# A two-helix minibinder for a DUF1090 protein

An arginine set beside a tyrosine and a leucine marks this site on a DUF1090 domain-containing protein from Betaproteobacteria. Elsewhere on the helical surface lies a patch of acidic residues.

The target sequence is: MKRSVWCLSAVLSVMALPAWADNPACQYRAAEIQNQINYARQHGNVHRERGLERALANVQMHCRDADLLRDVQEDIREQEEDIQERLDEIAEKRAEGRQDKVEKLEKKLERDRAKLEQLQDELKELQALGAQ

The starting binder, 66 residues long, is: NSEGYSEPEKEMFWEMLEILLELIDELDSAARAAEAAGASSSEVRRIRKLMRMYWRMFFRIAALLQ

Structure prediction before any mutation:
Amino acid sequence: MKRSVWCLSAVLSVMALPAWADNPACQYRAAEIQNQINYARQHGNVHRERGLERALANVQMHCRDADLLRDVQEDIREQEEDIQERLDEIAEKRAEGRQDKVEKLEKKLERDRAKLEQLQDELKELQALGAQ
Amino acid sequence: NSEGYSEPEKEMFWEMLEILLELIDELDSAARAAEAAGASSSEVRRIRKLMRMYWRMFFRIAALLQ
């Protein structure tokens, strides 16, 4: 998606972050929440603004790029294990002649693989933002 | 996102963001209560994994509103 690549470069340049900025991926997330706060404030939505302000404070206090990387890598590994379990289940039902179950499980496998791809894309995005 | 959404569609996305933040807050409270009660690390980790899933959804929807 052309927006993601250009926006990542523009965000770093526009924010004038030095190359050694602390937690640049967390800072990107904080900037996105700040944009949503600004929108809610402009529209007079105090309830949304307060909720977003709590979210911003949480990110500013707790988000660490290393944690984001470790967590997504763990989630990828767990998803790969879930996919292997699904493949084993499919093989079992196929050997039993349960083609009806195989078809249902294959649809779940498609969703499992799509989730893995999303996690892998997140890892690439974190790395592009400079997460270490 | 370069693709525009109607005001009703944007309002739906805003409502989804609010719900996600409430779910995240509830899961954070549940994780803290479980830790205080001595729940296993695997139980607490499962709650925090669900929290991460909701945070991922939050930022994806937020990007649609940009």

All structures and binding outcomes here are computational estimates, and none has been measured.

The binder's helix 1 faces the target's Arg48, Tyr39, Leu52 and Arg54. Helix 2 reaches the target's Ile33 and Gln36 and the acidic Asp71, Asp75, Glu78 and Glu122. Each step changes the working design, the best binder so far, and is judged against it.

## Helix 2 and the acidic patch

What does Asp25→Thr/Arg56→Pro/Phe59→Tyr do? It is predicted to be very harmful. The binder loses salt bridges from Asp25 to target Arg54 and from Arg56 to target Asp75 and Glu122. Tyr59 hydrogen-bonds to target Arg29 but leaves Ile33, and the binder moves. Proline may also distort the helix, so several causes are plausible.

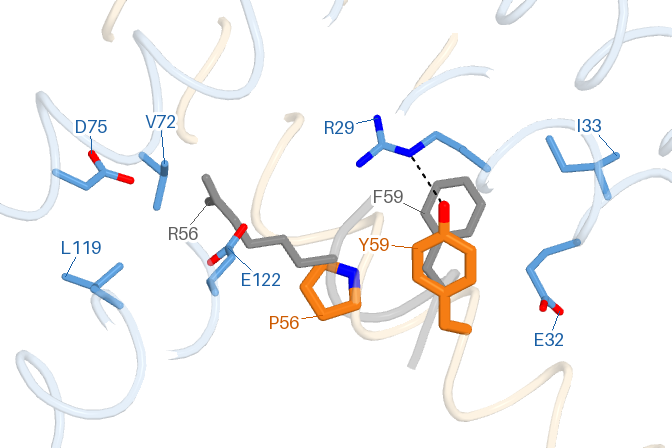
Phe59→Tyr and Arg56→Pro near target Arg29, Ile33, Asp75 and Glu122, with old side chains gray, new ones orange and target residues blue. In every panel, a dashed line is a polar contact in that particular model; a bond that most other predictions lack is treated as absent in the text.

How does the conservative-looking Glu7→Asp/Phe59→Leu/Arg60→Lys fare? It scores far below the working design. Positions 7 and 60 contribute little contact before or after. Leu59 lies against target Tyr28 and Arg29 but misses Ile33, and the binder's Phe58 loses target Leu52. Leucine probably cannot fill the ring's space.

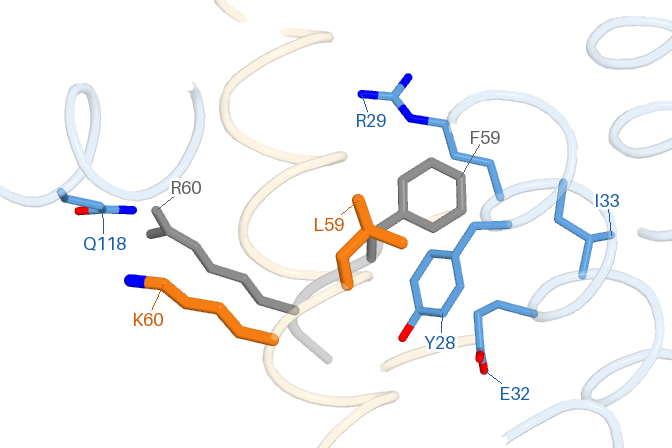
Phe59→Leu and Arg60→Lys with target Tyr28, Arg29, Ile33 and Gln118.

And Lys49→His/Ala63→Gln? This is a poorer predicted binder. His49 trades a salt bridge with target Glu78 for a hydrogen bond to Asp71, while Gln63 only grazes the target. The binder resettles, and its Arg52 loses target Asp75. A short, mostly neutral histidine seems a weak substitute for lysine among acids.

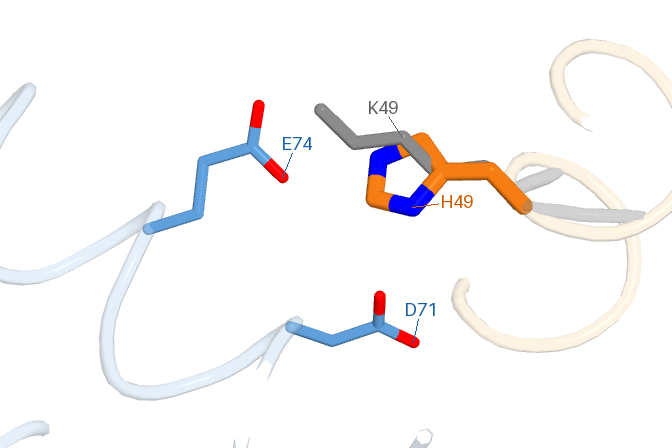
Lys49→His near target Asp71 and Glu74, with the old binder overlaid on the new pose.

What follows from Asn1→Tyr/Arg52→Leu? The predicted harm is large. Position 1 stays clear of the target. Leu52 rests against target Asp67 and Asp71 but cannot keep arginine's salt bridge to Asp75, and the binder shifts. A greasy side chain among carboxylates is the likely problem.

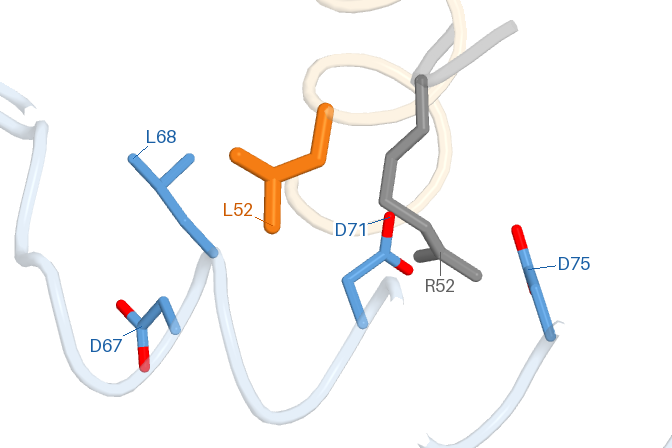
Arg52→Leu with target Asp67, Asp71 and Asp75.

## Around the target's Arg48 and Gln36

What about Asn1→Leu/Ser2→Thr/Glu18→Ile? It scores below the working design. The first two positions have no lasting hold on the target either way. Ile18 still touches target Arg48 but loses the salt bridge, which suggests that the charge matters here.

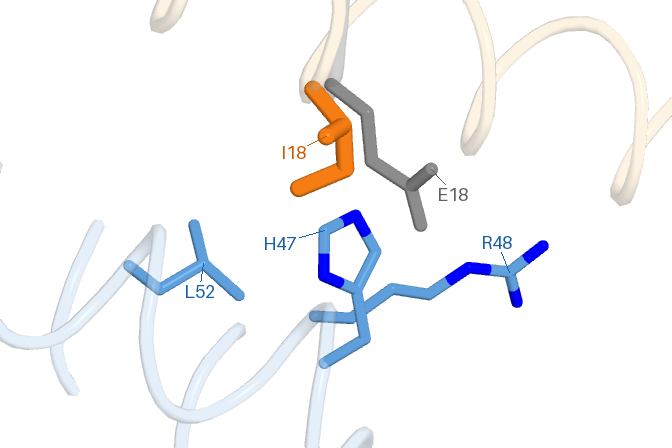
Glu18→Ile with target His47, Arg48 and Leu52.

How does Glu18→Asp/Ala62→Leu compare? It is predicted to be helpful, and both changes enter the working design. Asp18 retains the salt bridge to target Arg48. Ala62 offered only a backbone hydrogen bond to target Gln36, whereas Leu62 nestles against Glu32, Ile33 and Gln36. The binder's Trp14 and Leu65 now hydrogen-bond to that glutamine. Added nonpolar contact is a plausible explanation, though neither change is tried alone.

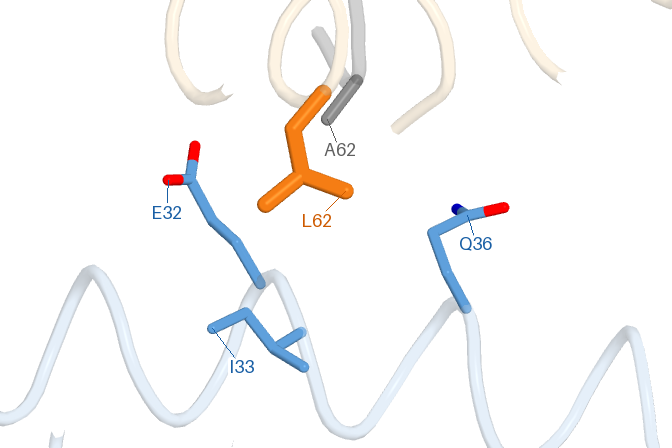
Ala62→Leu with target Glu32, Ile33 and Gln36.

What happens with Glu11→Asp/Glu15→Asp/Leu62→Glu? The result is a much poorer predicted binder. Both shortened acids lose touch with target Arg48, costing position 11 its salt bridge. Glu62 hydrogen-bonds to target Gln36 but gives up Ile33 and brings its charge near Glu32. Repulsion and lost packing may both drive the accompanying shift of the binder.

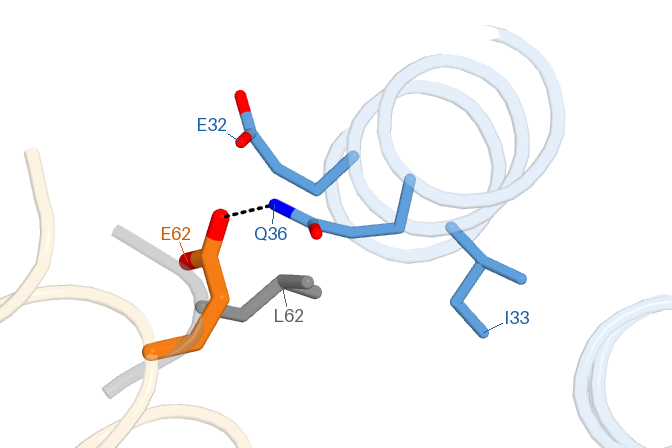
Leu62→Glu with target Glu32, Ile33 and Gln36.

## The aromatic face of helix 2

Where does Phe59→Leu/Arg60→Met/Leu65→Arg land? It scores far below the working design. Leu59 again misses target Ile33, and the binder's Leu62 loses that residue too. Met60 makes no lasting contact, and Arg65 leans on target Gln36 without the earlier backbone hydrogen bond. The phenyl ring may support the nonpolar cluster around it.

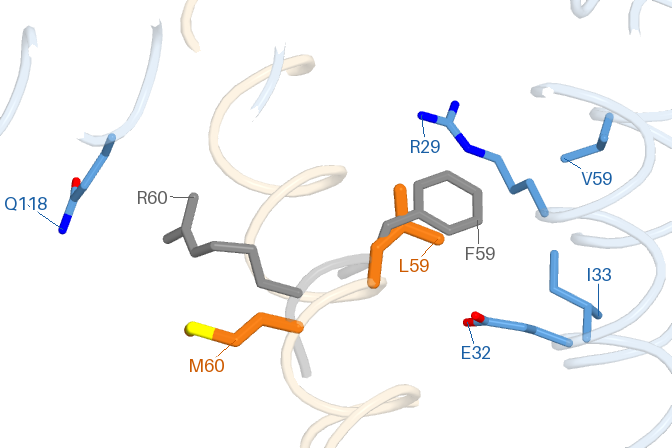
Phe59→Leu and Arg60→Met with target Arg29, Ile33 and Gln118.

What should we expect from Phe59→Glu/Arg60→Ser? It is predicted to be very harmful. Glu59 forms a salt bridge with target Arg29, but both it and the binder's Phe58 lose Ile33 as the binder moves. Ser60 gives up only a glancing contact. The new charge pair apparently cannot repay the lost packing.

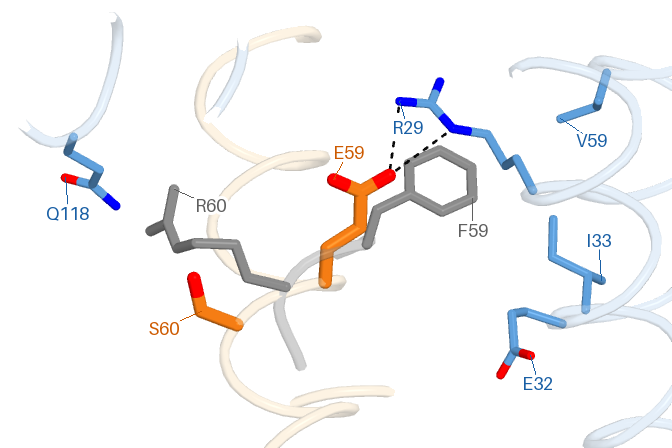
Phe59→Glu and Arg60→Ser with target Arg29, Ile33 and Gln118.

How about Glu15→Arg/Phe58→Leu? It is predicted to be harmless but no advance, so the working design stays. Leu58 loses the ring's contacts with target Ile33 and Leu52, and Arg15 finds no partner. The binder's Glu11 also loses target Arg48. New contacts, including binder Trp55 with target Val59, may compensate, but the contacts do not fully explain the tolerance.

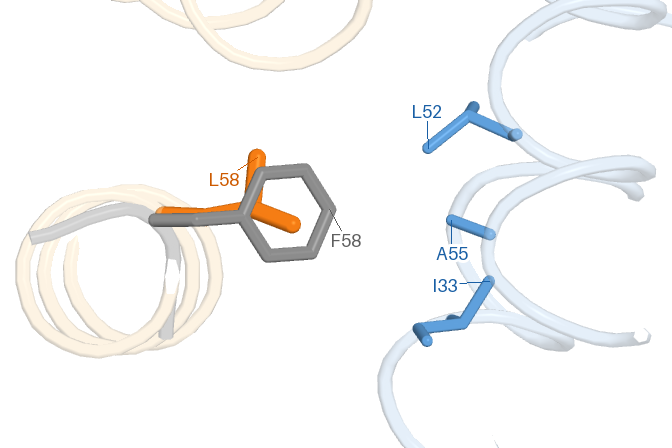
Phe58→Leu with target Ile33, Leu52 and Ala55.

And Trp55→Ala/Arg60→Ala? It scores level with the working design and is not kept. The tryptophan's contacts with target Ala55 and Asn58 vanish, as does the arginine's light touch on Gln118. Neither side chain seems essential, which points further toward position 59 in the earlier steps that changed 59 and 60 together.

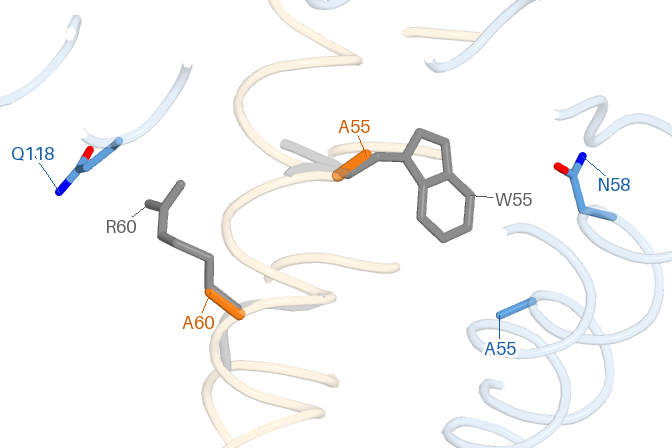
Trp55→Ala and Arg60→Ala with target Ala55, Asn58 and Gln118.

## Across both helices

What comes of Glu11→Arg/Arg60→Lys/Leu65→Val? It is a poorer predicted binder. Reversing the charge at position 11 removes the salt bridge to target Arg48, Val65 loses target Gln36, and Lys60 remains marginal. The binder shifts, and its Trp14 leaves target Tyr39. A positive charge probably suits the neighborhood of Arg48 badly.

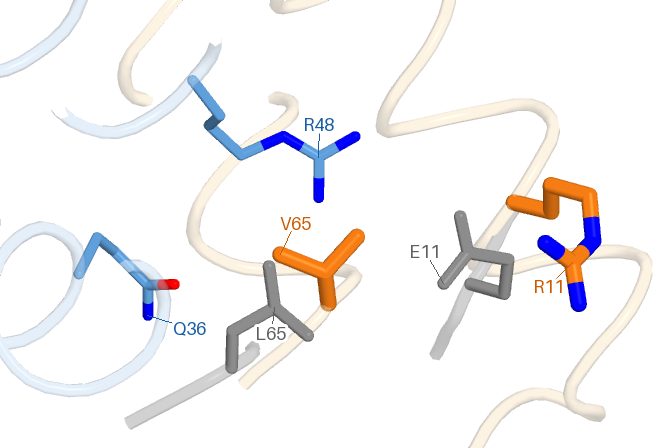
Glu11→Arg and Leu65→Val with target Gln36 and Arg48.

How does Leu21→Glu/Arg52→Tyr/Phe59→Asp perform? It scores below the working design and binds in a different predicted orientation. Glu21 leaves target Gly51, Leu52 and Ala55 for a salt bridge with Arg54. Tyr52 exchanges target Asp71 and Asp75 for Asp67, and Asp59 loses contact. With so much rearranged, no single change can be blamed.

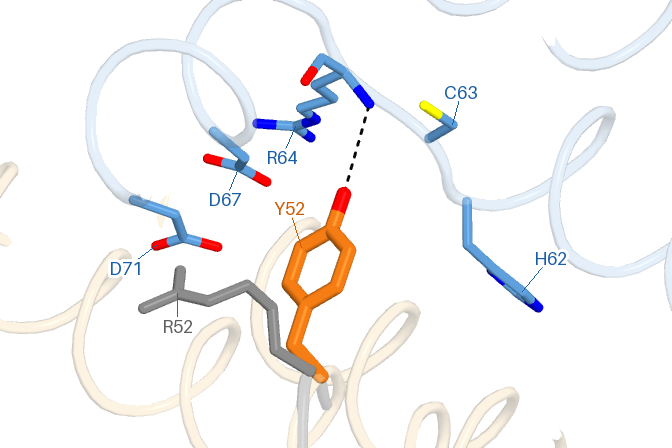
Arg52→Tyr near target Asp67 and Asp71, with the old binder overlaid on the new pose.

What is the effect of Arg56→Tyr/Arg60→Asn? The predicted harm is large. Tyr56 hydrogen-bonds to target Asp75, but the salt bridges to Asp75 and Glu122 and the contact with Leu119 disappear, and the binder slides. Asn60 touches nothing steadily. Since alanine was tolerated at 60, losing Arg56 is the likelier cause.

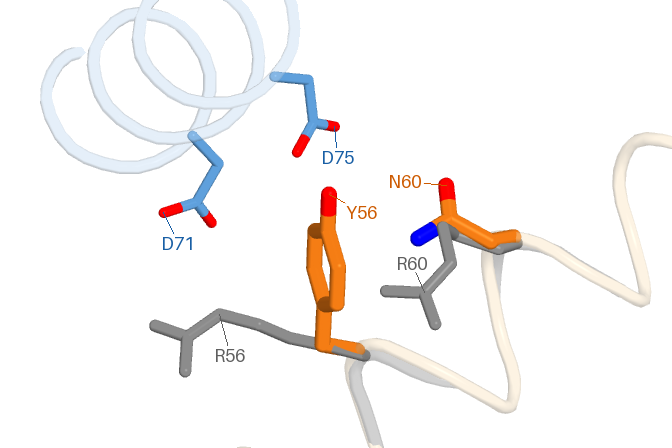
Arg56→Tyr and Arg60→Asn near target Asp71 and Asp75, with the old binder overlaid on the new pose.

What about Asp25→Gln/Leu62→Arg? This is a far poorer predicted binder. Gln25 merely brushes target Arg54, where aspartate made a salt bridge. Arg62 keeps target Gln36 but loses Glu32 and Ile33, and the binder shifts. With either charge at 62 now scoring badly, that spot appears to prefer a nonpolar side chain.

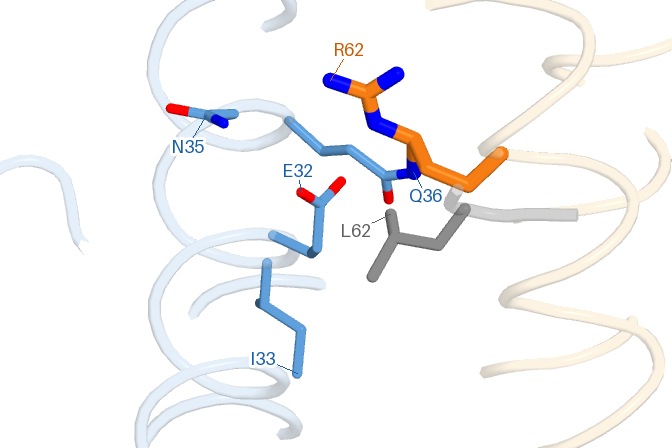
Leu62→Arg with target Glu32, Ile33, Asn35 and Gln36.

And Trp14→Gln/Asp25→Glu/Met53→Glu? It is predicted to be helpful, and all three changes are carried forward. Gln14 keeps tryptophan's contacts with target Gln36, Tyr39 and Arg48 and adds a hydrogen bond to Arg48. Glu25 preserves the salt bridge to target Arg54. Glu53 pairs with target Lys115, which methionine did not reach, although it sits near the like-charged Asp75. The binder's Glu7 also hydrogen-bonds to target Tyr39. The richer polar network may explain the gain, but the credit cannot be divided.

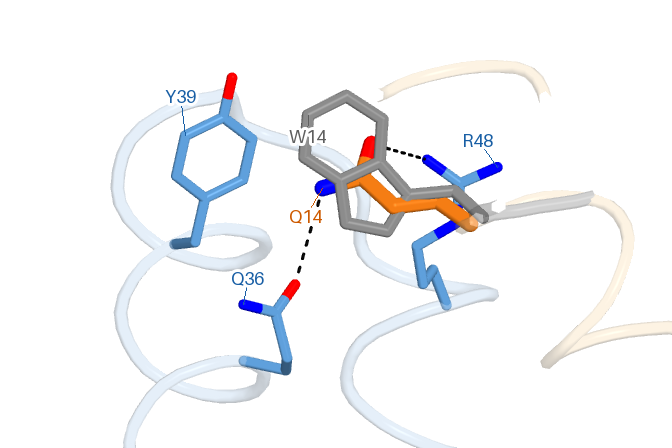
Trp14→Gln with target Gln36, Tyr39 and Arg48.

## The charged side chains

How does Glu22→Ala/Arg52→Gln/Arg56→Gln fare? It scores below the working design. Ala22 sheds only a faint contact with target His47. Gln52 hydrogen-bonds to target Asp71 and Gln56 skims Asp75, but the arginines' salt bridges are gone, as is binder Glu53's to target Lys115. Polarity without charge seems insufficient here.

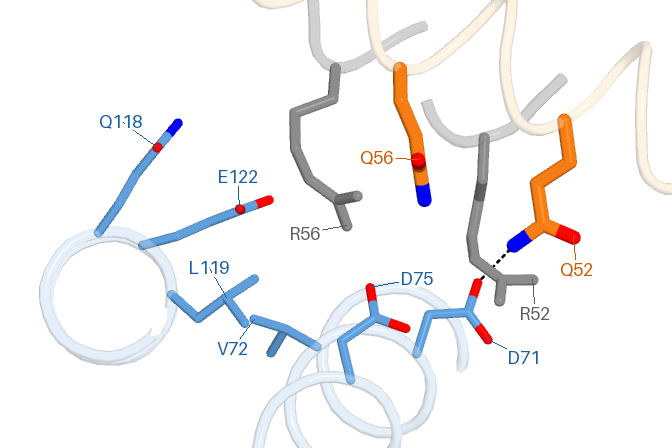
Arg52→Gln and Arg56→Gln with target Asp71, Asp75, Leu119 and Glu122.

What does Glu11→Ser/Glu15→Asp/Arg52→Glu bring? It is predicted to be harmful. Ser11 loses the salt bridge to target Arg48, though Asp15 forms one in its place. Glu52 loses target Asp75 and puts a negative charge beside Asp71, making it the more likely source of the decline.

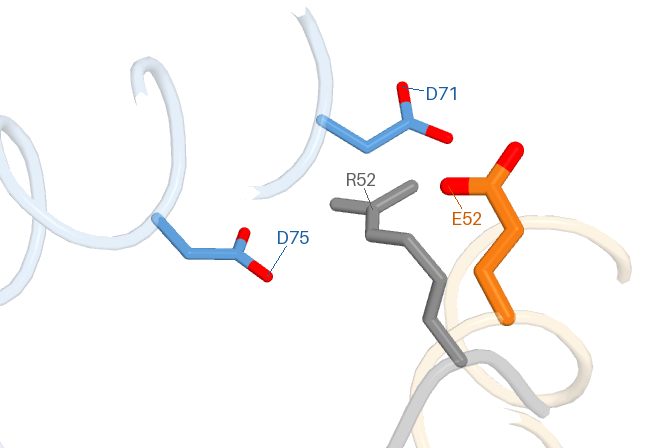
Arg52→Glu with target Asp71 and Asp75.

Where does Glu7→Asp/Lys49→Arg/Leu62→His leave the binder? It scores far below the working design. Arg49 keeps target Glu78 and exchanges Asp75 for Gln79 and Asp82. Asp7 loses the hydrogen bond to target Tyr39, and His62 leaves Glu32 and Ile33, lying against Gln36 and Tyr39. The binder shifts, and its Glu11 releases target Arg48. Losing the leucine may again be costly, though it is not isolated.

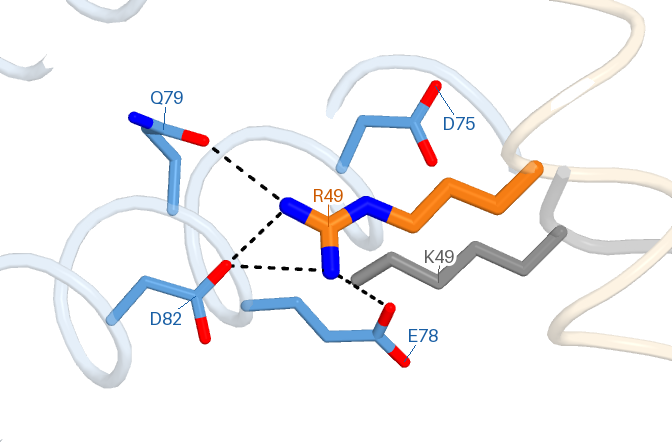
Lys49→Arg with target Asp75, Glu78, Gln79 and Asp82.

## What this target wants

The best design carries Trp14→Gln/Glu18→Asp/Asp25→Glu/Met53→Glu/Ala62→Leu. It is a far better predicted binder than the start, and its interface is modelled with confidence.

Its sequence is: NSEGYSEPEKEMFQEMLDILLELIEELDSAARAAEAAGASSSEVRRIRKLMREYWRMFFRILALLQ

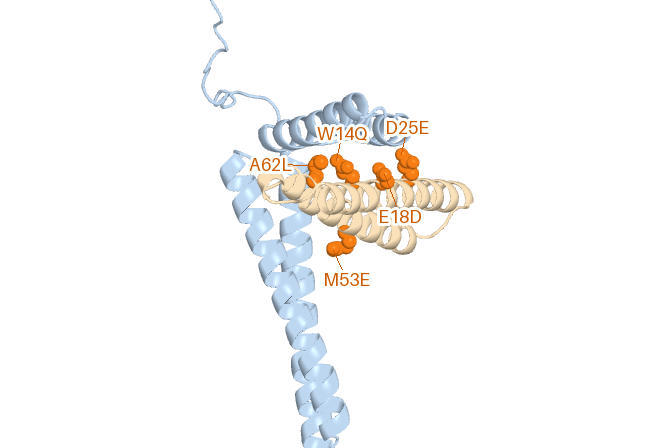
The final complex, with the target pale blue, the binder pale orange and side chains that differ from the start as orange spheres.

Because the changes came in groups, the preferences at individual positions are inferences. On helix 1, the predictions favor acids at binder positions 11 and 18 facing target Arg48, and at 25 facing Arg54. Glutamine at 14 suits the polar surroundings of target Gln36, Tyr39 and Arg48, while the binder's Leu21 covers target Leu52 and Ala55.

On helix 2, they favor the binder's Phe59 and Leu62 against target Ile33, and its Lys49, Arg52 and Arg56 across the acidic patch. The binder's Glu53 can reach target Lys115. Binder positions 55, 58 and 60 appear more forgiving, tolerating smaller side chains in the combinations tried.

The predictions disfavor neutralizing or reversing the binder's charges at 52 and 56, placing proline within helix 2, and putting charged or polar side chains at 59 or 62. A new salt bridge or hydrogen bond does not appear to make up for uncovering the target's Ile33.